# A nanobody against a SUF system NifU family protein

The chemical problem at this site is to satisfy several kinds of surface at once. Acidic side chains cluster on a strand and its neighbouring loop, while nearby helices and loops present lysines, nonpolar side chains and exposed backbone. A binder must compensate each polar group for the water it displaces. The target is a bacterial SUF system NifU family Fe-S cluster assembly protein, and the binder is a nanobody (VHH).

Target sequence: MSDINELYKRSIFDHNRNPRNFHAMENASHSCDGYNPLCGDKVHIYVRLDGSDTVEDVSFTGSGCAIFKASASFMTSAIKGMTQVQARETVSKFLDMVTGSSDPEPEDKSMGKLSIFQGVREFPSRVKCATLAWHALTCALDKSTDGEKASSATPDSEARKDVVSTE

Starting nanobody: QVQLVESGGGLVQAGGTLKLSCAASGSTSGINIMAWYRQAPGKQRELVASINRGGTTYYADSVKGRFTISKDNAENTLYLRMNSLKPEDTAVYYCKALVRRGFEAYDYWGQGTQVTVSS

In silico complex, binder last:
């Protein structure tokens, strides 16, 4: 029976069709663009940190495959309300889970609903789709910390982005 | 799982004062951040002010110095005191509660209360 696969597809499908936090954000305190040249996925991440370094709101726009869009949707739902430290720890854990930097832990549920992405590690091109938004989040957070002199990130409409690598 | 009910909106002349209230009920122990947003006709909903669990506040530049956000933890009620109101403050004001559970965060919204500032 394919019930487990249908549940996995339904969660991915739901977030692809009805992505959470899918909009631009005016006056974001942090933002970054990301581009996956292998799949053509494109993301814009917007973050508003409050005075206590907590993610008060987070959103994204962009286009790409279902895995990319669902991953971005799940990410924004997961990190909203976290401190920057907690958000960065969550990025590290997610990347470890989907890249397979160590043996997978069967039934590892420390990531809650994000654990549905664990199987993506078996498909290298899907790993890049799944991680793009998470790398763009790190990029966004790093820019504010650096006292960044970067001018507004101008998306190159025709050129490949070199802002964020999927590894 | 959280219900939010706003009150205190209405019509006021420029320079006037209003106090909005937002009563939270249901599973309120998980509320991480509460906020006031507003939406004027033809515009996107925008953040006005927020307050976190520890009492740290944030204000949009357009209202800083005129509006004060506060909360009463015993009554689970969020307030927005709006002084020196301007016609530009005319909007539907919405209460938002951000609730976290594990790796999930949920925004809950009230139905909104109309504030109209006449010149």
């Amino acid at each position: 029976m394919s019930d487990i696969n249908e549940l996995y597809k339904r969660s991915i499908f739901d977030h692809n069709r009805n992505p959470r936090n899918f909009h631009a954000m005016e006056n974001a305190s942090h933002s970054c663009d990301g581009y996956n040249p292998l799949c053509g996925d494109k993301v814009h991440i917007y973050v508003r940190l409050d005075g206590s370094d907590t993610v008060e709101d987070v959103s994204f726009t962009g286009s790409g495959c279902a895995i990319f869009k669902a991953s971005a949707s799940f990410m924004t739902s997961a990190i909203k309300g976290m401190t920057q430290v907690q958000a960065r720890e969550t990025v590290s854990k997610f990347l470890d889970m989907v890249t397979g930097s160590s043996d997978p832990e069967p039934e590892d549920k420390s990531m809650g609903k994000l654990s549905i992405f664990q199987g993506v590690r078996e498909f290298p091109s899907r790993v890049k789709c799944a991680t793009l938004a998470w790398h763009a989040l790190t990029c966004a957070l790093d820019k504010s910390t650096d006292g960044e002199k970067a001018s507004s990130a101008t998306p190159d409409s025709e050129a490949r982005k070199d802002v964020v690598s999927t590894e | 799982q959280v219900q939010l009910v706003e009150s205190g909106g209405g019509l006021v002349q420029a320079g006037g004062t209003l106090k909005l209230s937002c009563a939270a009920s249901g599973s309120t122990s998980g509320i991480n951040i509460m906020a006031w947003y507003r939406q004027a006709p033809g515009k996107q909903r925008e953040l006005v002010a927020s307050i976190n669990r520890g009492g740290t506040t944030y204000y949009a530049d357009s209202v800083k110095g005129r509006f004060t956000i506060s909360k009463d933890n015993a009554e689970n009620t969020l307030y927005l005191r709006m002084n020196s109101l301007k016609p530009e403050d005319t909007a539907v004001y919405y209460c938002k509660a951000l609730v976290r559970r594990g790796f999930e965060a949920y925004d809950y919204w009230g139905q909104g209360t109309q504030v109209t500032v006449s010149s």

All structures and changes in binding here are computed, and none is confirmed by measurement. Numbering is sequential along each chain, with no antibody scheme applied.

At the start, the nanobody's framework and CDR2 meet the target around Arg48, Ser52 and Glu56. CDR3 reaches across target residues Ser77 to Met82 and on towards Lys113 and Leu114. Each design is made from the best design so far.

## Arginine 100 to valine

With arginine 100 changed to valine, binding is expected to fall sharply relative to the starting design. The CDR3 arginine hydrogen-bonds to the backbone of target Ala78 and Lys80 and lies against Gly81 and Met82. Valine has neither the reach nor the side-chain donors for this, which may explain why no reliable pose emerges. Arg100 stays.

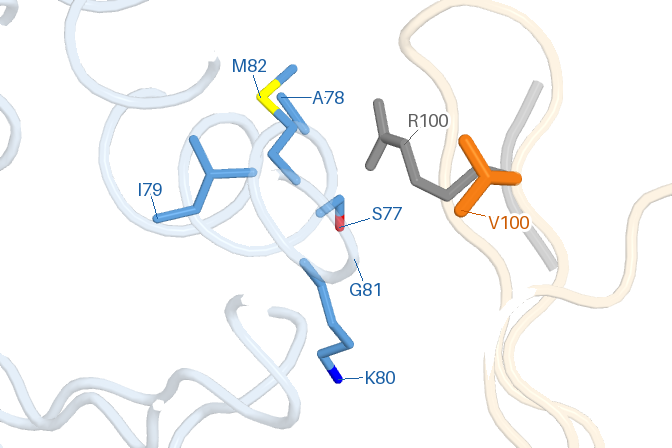
Arginine 100 to valine, laid onto the earlier pose near target Ala78, Lys80 and Met82, with the old side chain gray, the new one orange and target residues blue. Only one of the repeated predictions is pictured each time, with dashes for its possible hydrogen bonds; the text counts only contacts that most of the models share.

## Phenylalanine 103 to arginine

With phenylalanine 103 changed to arginine, the complex seems more loosely bound in the model. The CDR3 ring rests on a largely nonpolar patch formed by target Ala78, Met82, Thr90, Ser110, Met111 and Leu114. Arginine gives up that packing for a hydrogen bond to the Ser110 backbone, apparently a poor exchange. The edit is dropped.

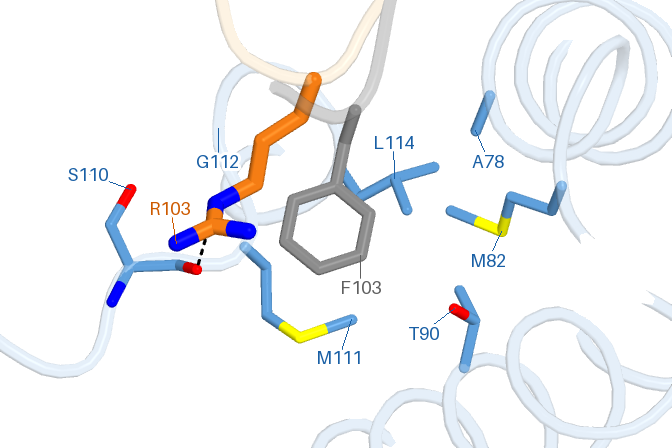
Phenylalanine 103 to arginine, beside target Met82, Ser110 and Leu114.

## Alanine 35 to leucine and glutamate 104 to glutamine

Relative to the starting design, alanine 35 to leucine with glutamate 104 to glutamine is predicted to bind far worse. Ala35 in CDR1 only grazes target Glu56, whereas Glu104 in CDR3 forms a salt bridge with Lys113. The variant has no convincing pose, and this design alone cannot separate added bulk from lost charge. Neither edit is kept.

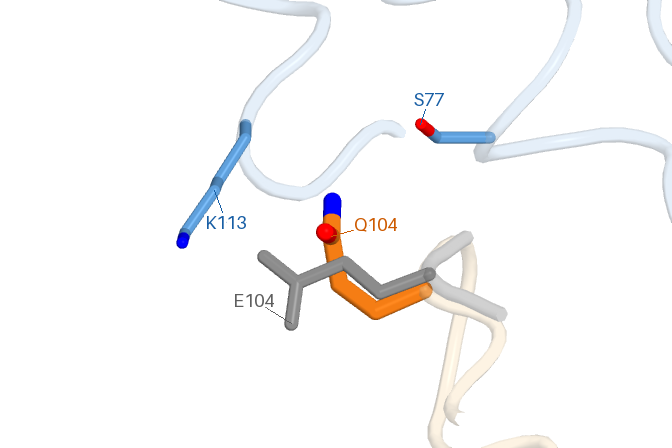
Glutamate 104 to glutamine, near target Ser77 and Lys113.

## Leucine 98 to glutamine

Compared with the starting design, the binder carrying leucine 98 to glutamine shows a predicted loss of affinity. Both side chains at this CDR3 position pack against target Lys80. With glutamine, however, the binder's Arg100 loses its packing on Gly81 and Met82, and Phe103 loses Ser110. Leucine may therefore help seat the whole loop, and it stays.

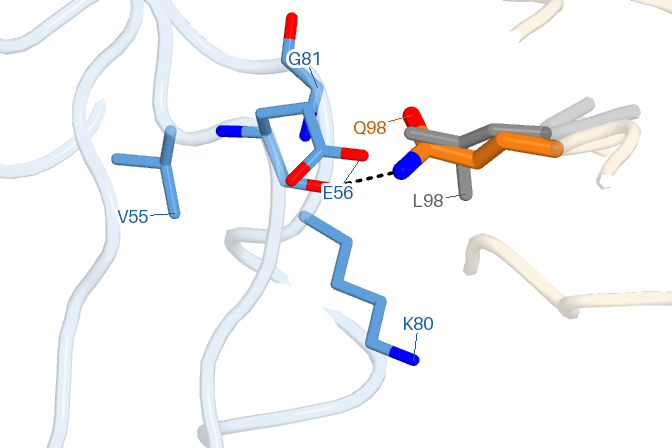
Leucine 98 to glutamine, beside target Lys80 and Gly81.

## Isoleucine 33 to arginine and phenylalanine 103 to tyrosine

The variant with isoleucine 33 to arginine and phenylalanine 103 to tyrosine is predicted to be a better binder than the starting design. Ile33 in CDR1 hardly reaches target Asp50, Thr54 and Glu56, but arginine forms a salt bridge with Asp50. Tyr103 keeps the ring's packing, except against Ser110.

Elsewhere the binder's Lys96 loses its salt bridge to Glu56, Leu47 leaves Arg48, and Arg100 leaves Gly81. The credit cannot be divided from this design alone. Both edits are carried forward.

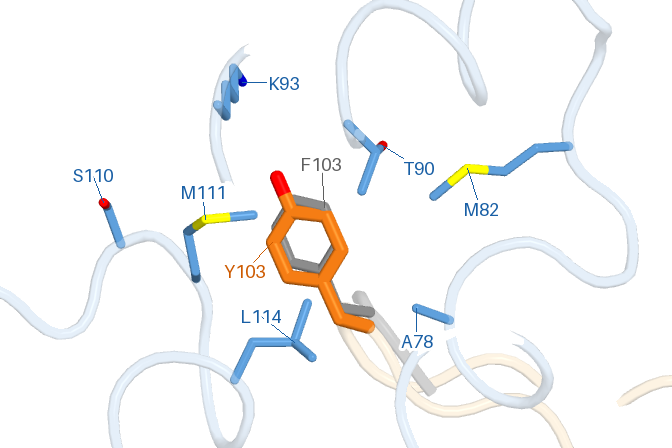
Phenylalanine 103 to tyrosine, among target Ala78, Met82, Thr90, Met111 and Leu114.

## Alanine 105 to serine

Relative to the best design so far, alanine 105 to serine makes the predicted interaction stronger. This CDR3 residue already pairs backbone to backbone with target Ser77. Serine keeps that bond and adds further hydrogen bonding to Ser77, including to its backbone, so a hydroxyl seems to fit where the chains approach closely.

The binder's Thr56 also gains packing on Ser52 and Arg100 regains Gly81, while Tyr37, Gln44 and Tyr58 lose contacts with Glu56, Glu26 and Gly51, respectively. Ser105 is carried forward.

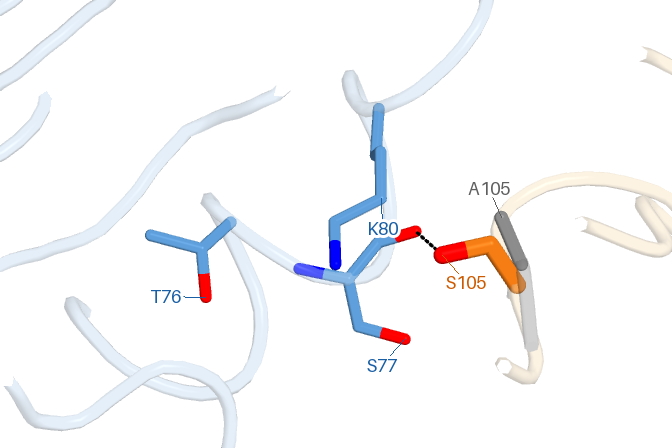
Alanine 105 to serine, beside target Thr76, Ser77 and Lys80.

## Leucine 98 to aspartate

Once leucine 98 becomes aspartate, binding is expected to drop far below that of the best design so far. An acid beside target Lys80 might look attractive, yet the model finds no dependable pose. Leucine probably uses the lysine's hydrocarbon stem, where a short carboxylate would be costly to bury. The edit is discarded.

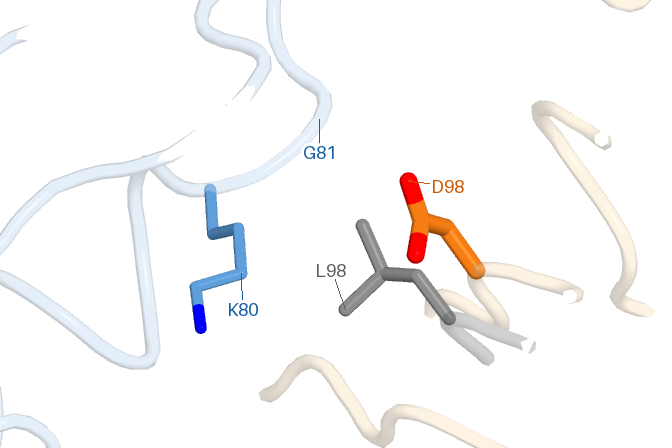
Leucine 98 to aspartate, near target Lys80 and Gly81.

## Leucine 98 to tyrosine and glutamate 104 to glutamine

With leucine 98 to tyrosine and glutamate 104 to glutamine, the modelled complex seems much more loosely bound than the best design so far. The pair replaces the side chain packed on target Lys80 and removes the charge facing Lys113. Without a trustworthy pose, crowding by the ring is only a possibility. Neither edit is kept.

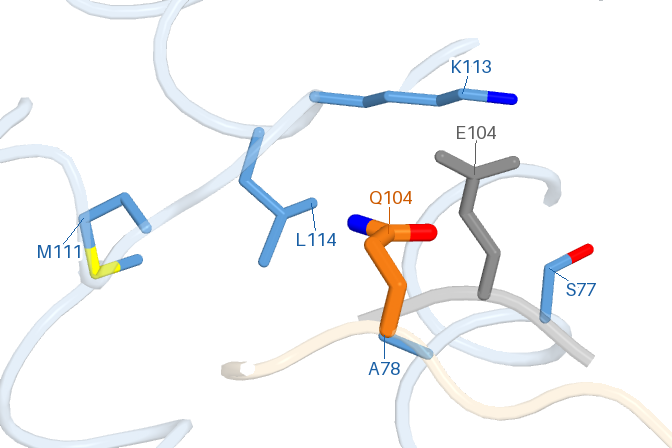
Glutamate 104 to glutamine, near target Ser77, Lys113 and Leu114.

## Tyrosine 103 to phenylalanine

Relative to the best design so far, tyrosine 103 to phenylalanine is predicted to bind worse. Both rings touch target Ala78, Met82, Thr90, Met111 and Leu114, so the contacts do not explain the difference. The reversal does isolate the hydroxyl, suggesting that tyrosine contributed to the earlier paired gain. Tyr103 stays.

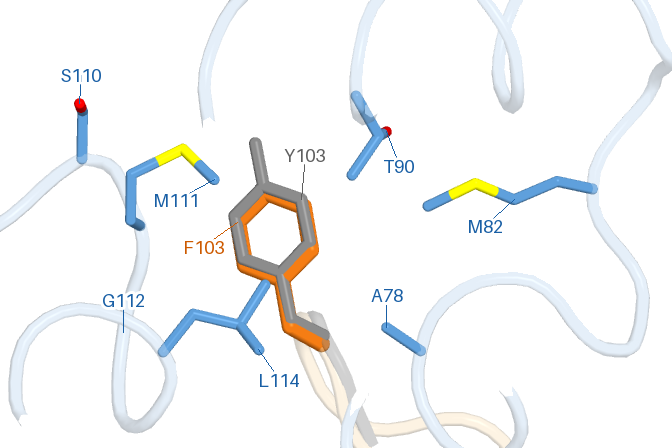
Tyrosine 103 to phenylalanine, among target Ala78, Met82, Thr90, Met111 and Leu114.

## Serine 105 to arginine

Compared with the best design so far, the binder carrying serine 105 to arginine shows a large computed loss of affinity. No credible pose remains to replace the hydrogen bonding with target Ser77. A long cation probably fits badly where the backbones meet, particularly with target Lys80 nearby. Ser105 stays.

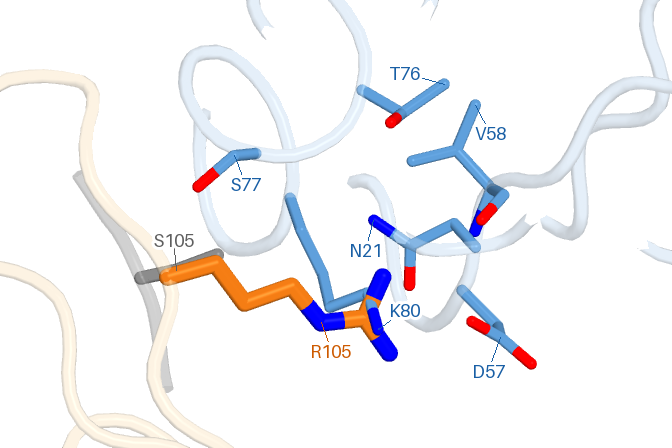
Serine 105 to arginine, laid onto the earlier pose near target Thr76, Ser77 and Lys80.

## Leucine 98 to lysine

The leucine 98 to lysine variant is predicted to be a far worse binder than the best design so far. It puts a positive charge where leucine packs on target Lys80, and its placement becomes uncertain. Repulsion may contribute, but since aspartate and glutamine also do poorly, loss of a nonpolar side chain is the likelier common cause. Leu98 stays.

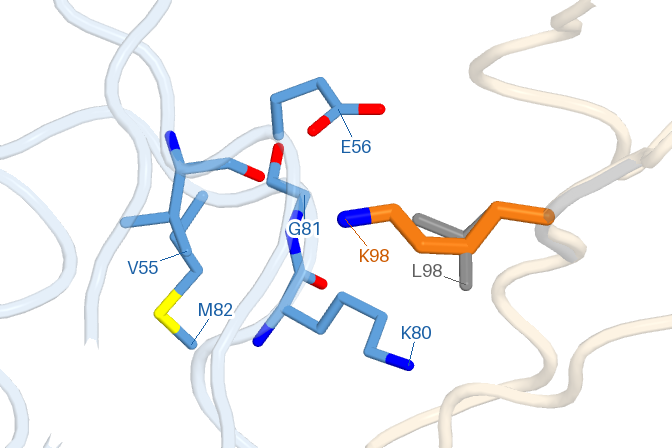
Leucine 98 to lysine, laid onto the earlier pose near target Glu56, Lys80 and Gly81.

## Leucine 98 to proline and serine 105 to isoleucine

Relative to the best design so far, leucine 98 to proline with serine 105 to isoleucine makes the predicted interaction much weaker. Proline could distort the backbone beside target Lys80, while isoleucine replaces the hydroxyl at Ser77 with branched bulk. Either could explain the lack of a settled pose, and both are dropped.

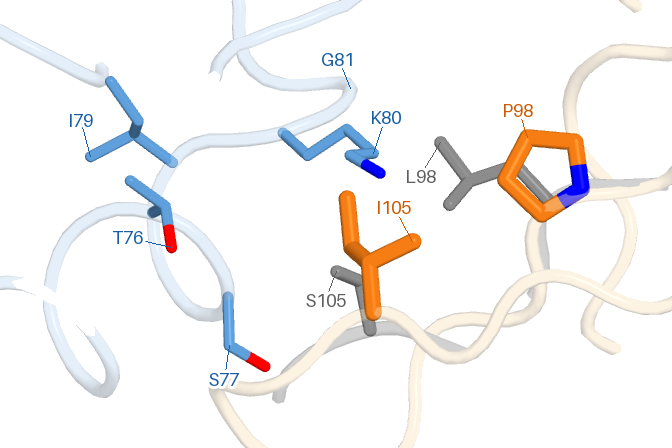
Leucine 98 to proline and serine 105 to isoleucine, laid onto the earlier pose near target Ser77 and Lys80.

## Glutamate 104 to glutamine

With glutamate 104 to glutamine alone, binding is expected to stay about level with the best design so far. Glutamine loses the salt bridge to target Lys113 but still packs against it, so the charge seems to add little. This points to Tyr98 as the main liability in its pairing with Gln104, and less directly to Leu35 in the other. Glu104 is retained.

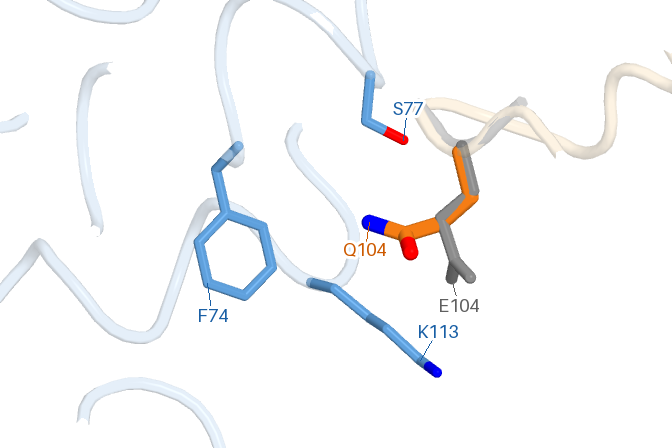
Glutamate 104 to glutamine, near target Phe74, Ser77 and Lys113.

## Arginine 33 to glycine

With arginine 33 changed to glycine, the modelled complex seems more loosely bound than the best design so far. Arginine bridges to target Asp50 and packs on Glu56, whereas glycine makes no persistent contact. This supports a long, basic side chain over the acidic patch, although glycine may also loosen CDR1. Arg33 stays.

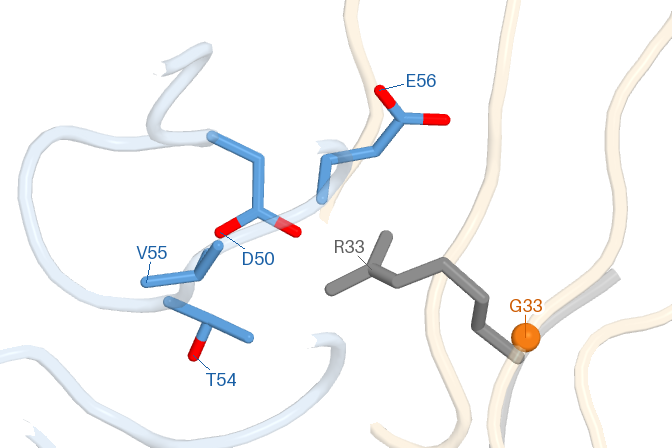
Arginine 33 to glycine, near target Asp50, Thr54 and Glu56.

## Tyrosine 58 to glutamine

Relative to the best design so far, tyrosine 58 to glutamine is predicted to bind better. The CDR2 tyrosine lies against target Arg48 and Asp50. Glutamine gives up Arg48, keeps Asp50 and hydrogen-bonds to the Leu49 backbone, while the binder's Asn52 gains a hydrogen bond to Asp50. A flexible amide seems to suit this polar strand better than a ring. Gln58 is carried forward.

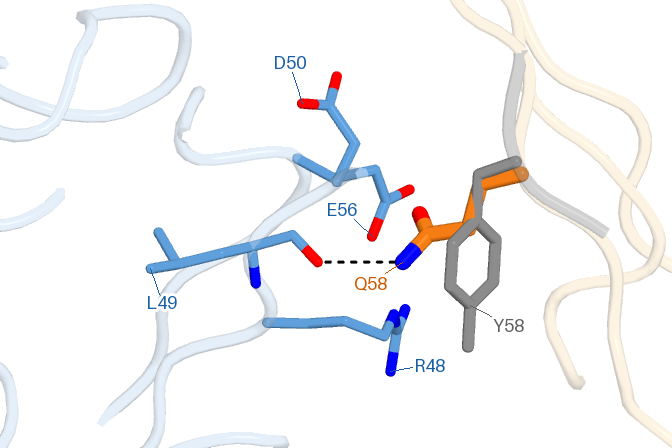
Tyrosine 58 to glutamine, beside target Arg48, Leu49 and Asp50.

## Leucine 98 to lysine and aspartate 107 to threonine

Compared with the best design so far, the binder carrying leucine 98 to lysine and aspartate 107 to threonine shows a large predicted loss of affinity. Both CDR3 residues engage target Lys80, leucine by packing and aspartate by a salt bridge, and the variant has no reliable pose. Lys98 was already very unfavorable alone, so this says little about Asp107. Neither edit is kept.

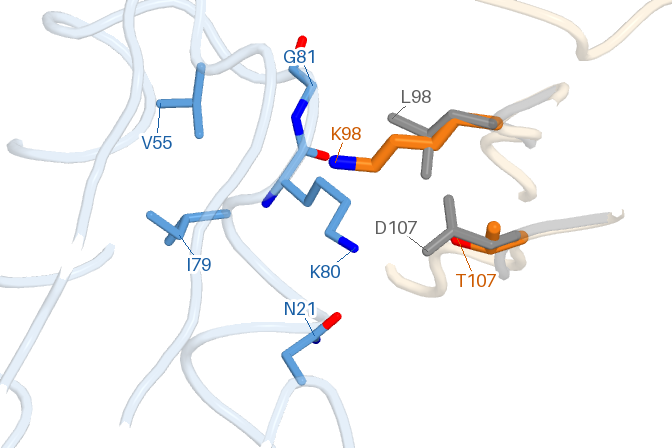
Leucine 98 to lysine and aspartate 107 to threonine, laid onto the earlier pose near target Asn21 and Lys80.

## Leucine 98 to isoleucine and tyrosine 103 to tryptophan

The variant with leucine 98 to isoleucine and tyrosine 103 to tryptophan is predicted to be a far worse binder than the best design so far. Isoleucine still packs on target Lys80. Tryptophan loses Ala78 but reaches Ser110 and Gly112, hydrogen-bonding to the Ser110 backbone. The binder's Ser105 gains a hydrogen bond to Ser77, while Asn32 loses one to the Gly81 backbone.

These exchanges do not readily explain so large a decline, and neither edit can be singled out. Both are dropped.

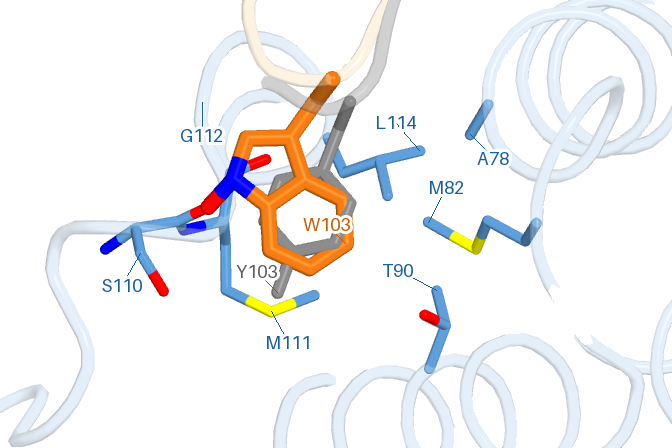
Tyrosine 103 to tryptophan, among target Ala78, Met82, Ser110 and Gly112.

## Serine 105 to valine and tyrosine 106 to valine

Relative to the best design so far, serine 105 to valine with tyrosine 106 to valine makes the predicted interaction much weaker. Valine at 105 cannot offer a hydroxyl to target Ser77. Tyr106 only brushes Lys113, though it could support CDR3 internally. The pose is too uncertain to distinguish these effects, and neither edit is kept.

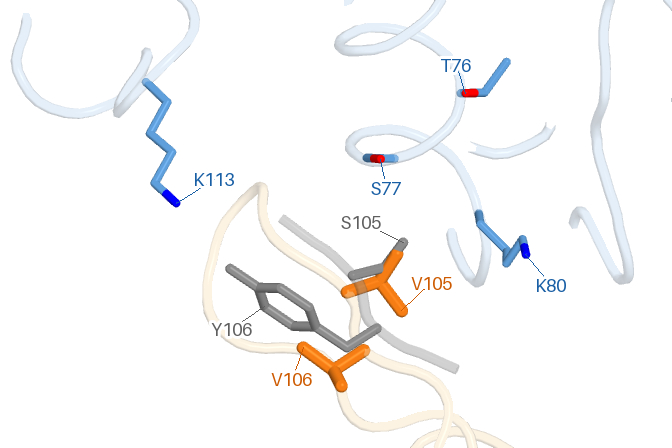
Serine 105 to valine and tyrosine 106 to valine, near target Ser77, Lys80 and Lys113.

## The final design and what the target wants

The best design overall carries isoleucine 33 to arginine, tyrosine 58 to glutamine, phenylalanine 103 to tyrosine and alanine 105 to serine. It is predicted to bind far better than the start, with a confidently modelled interface.

Final nanobody: QVQLVESGGGLVQAGGTLKLSCAASGSTSGINRMAWYRQAPGKQRELVASINRGGTTQYADSVKGRFTISKDNAENTLYLRMNSLKPEDTAVYYCKALVRRGYESYDYWGQGTQVTVSS

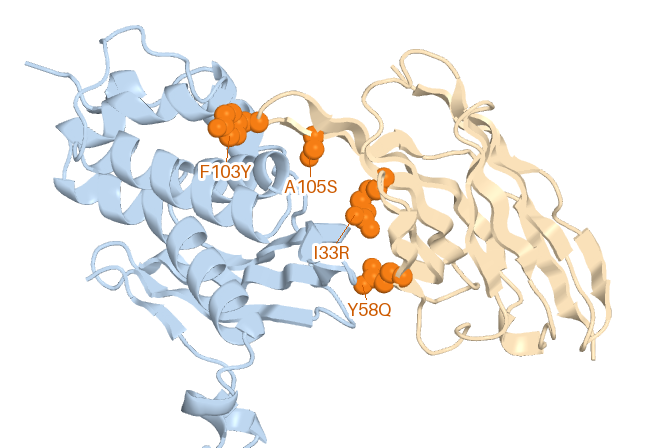
The whole final complex, with the target pale blue, the binder pale orange and side chains that differ from the start as orange spheres.

The predictions favor a closely fitted CDR3. They prefer leucine at 98 against target Lys80, arginine at 100 donating to the Ala78 and Lys80 backbone, and tyrosine at 103 on the patch around Met82 and Leu114. Position 105 appears to need a small side chain, preferably serine, to pair with target Ser77. Binder Asp107 makes a salt bridge with Lys80, though its value is not isolated, and position 104 tolerates a neutral amide.

Around target Asp50, the predictions favor arginine at binder position 33 and glutamine at 58. They argue against polar or charged residues at 98, valine at 100, arginine at 103 or 105, and glycine at 33. Branched residues at 105, other nonpolar residues at 98, tryptophan at 103 and leucine at 35 also look risky, although that evidence comes only from paired edits.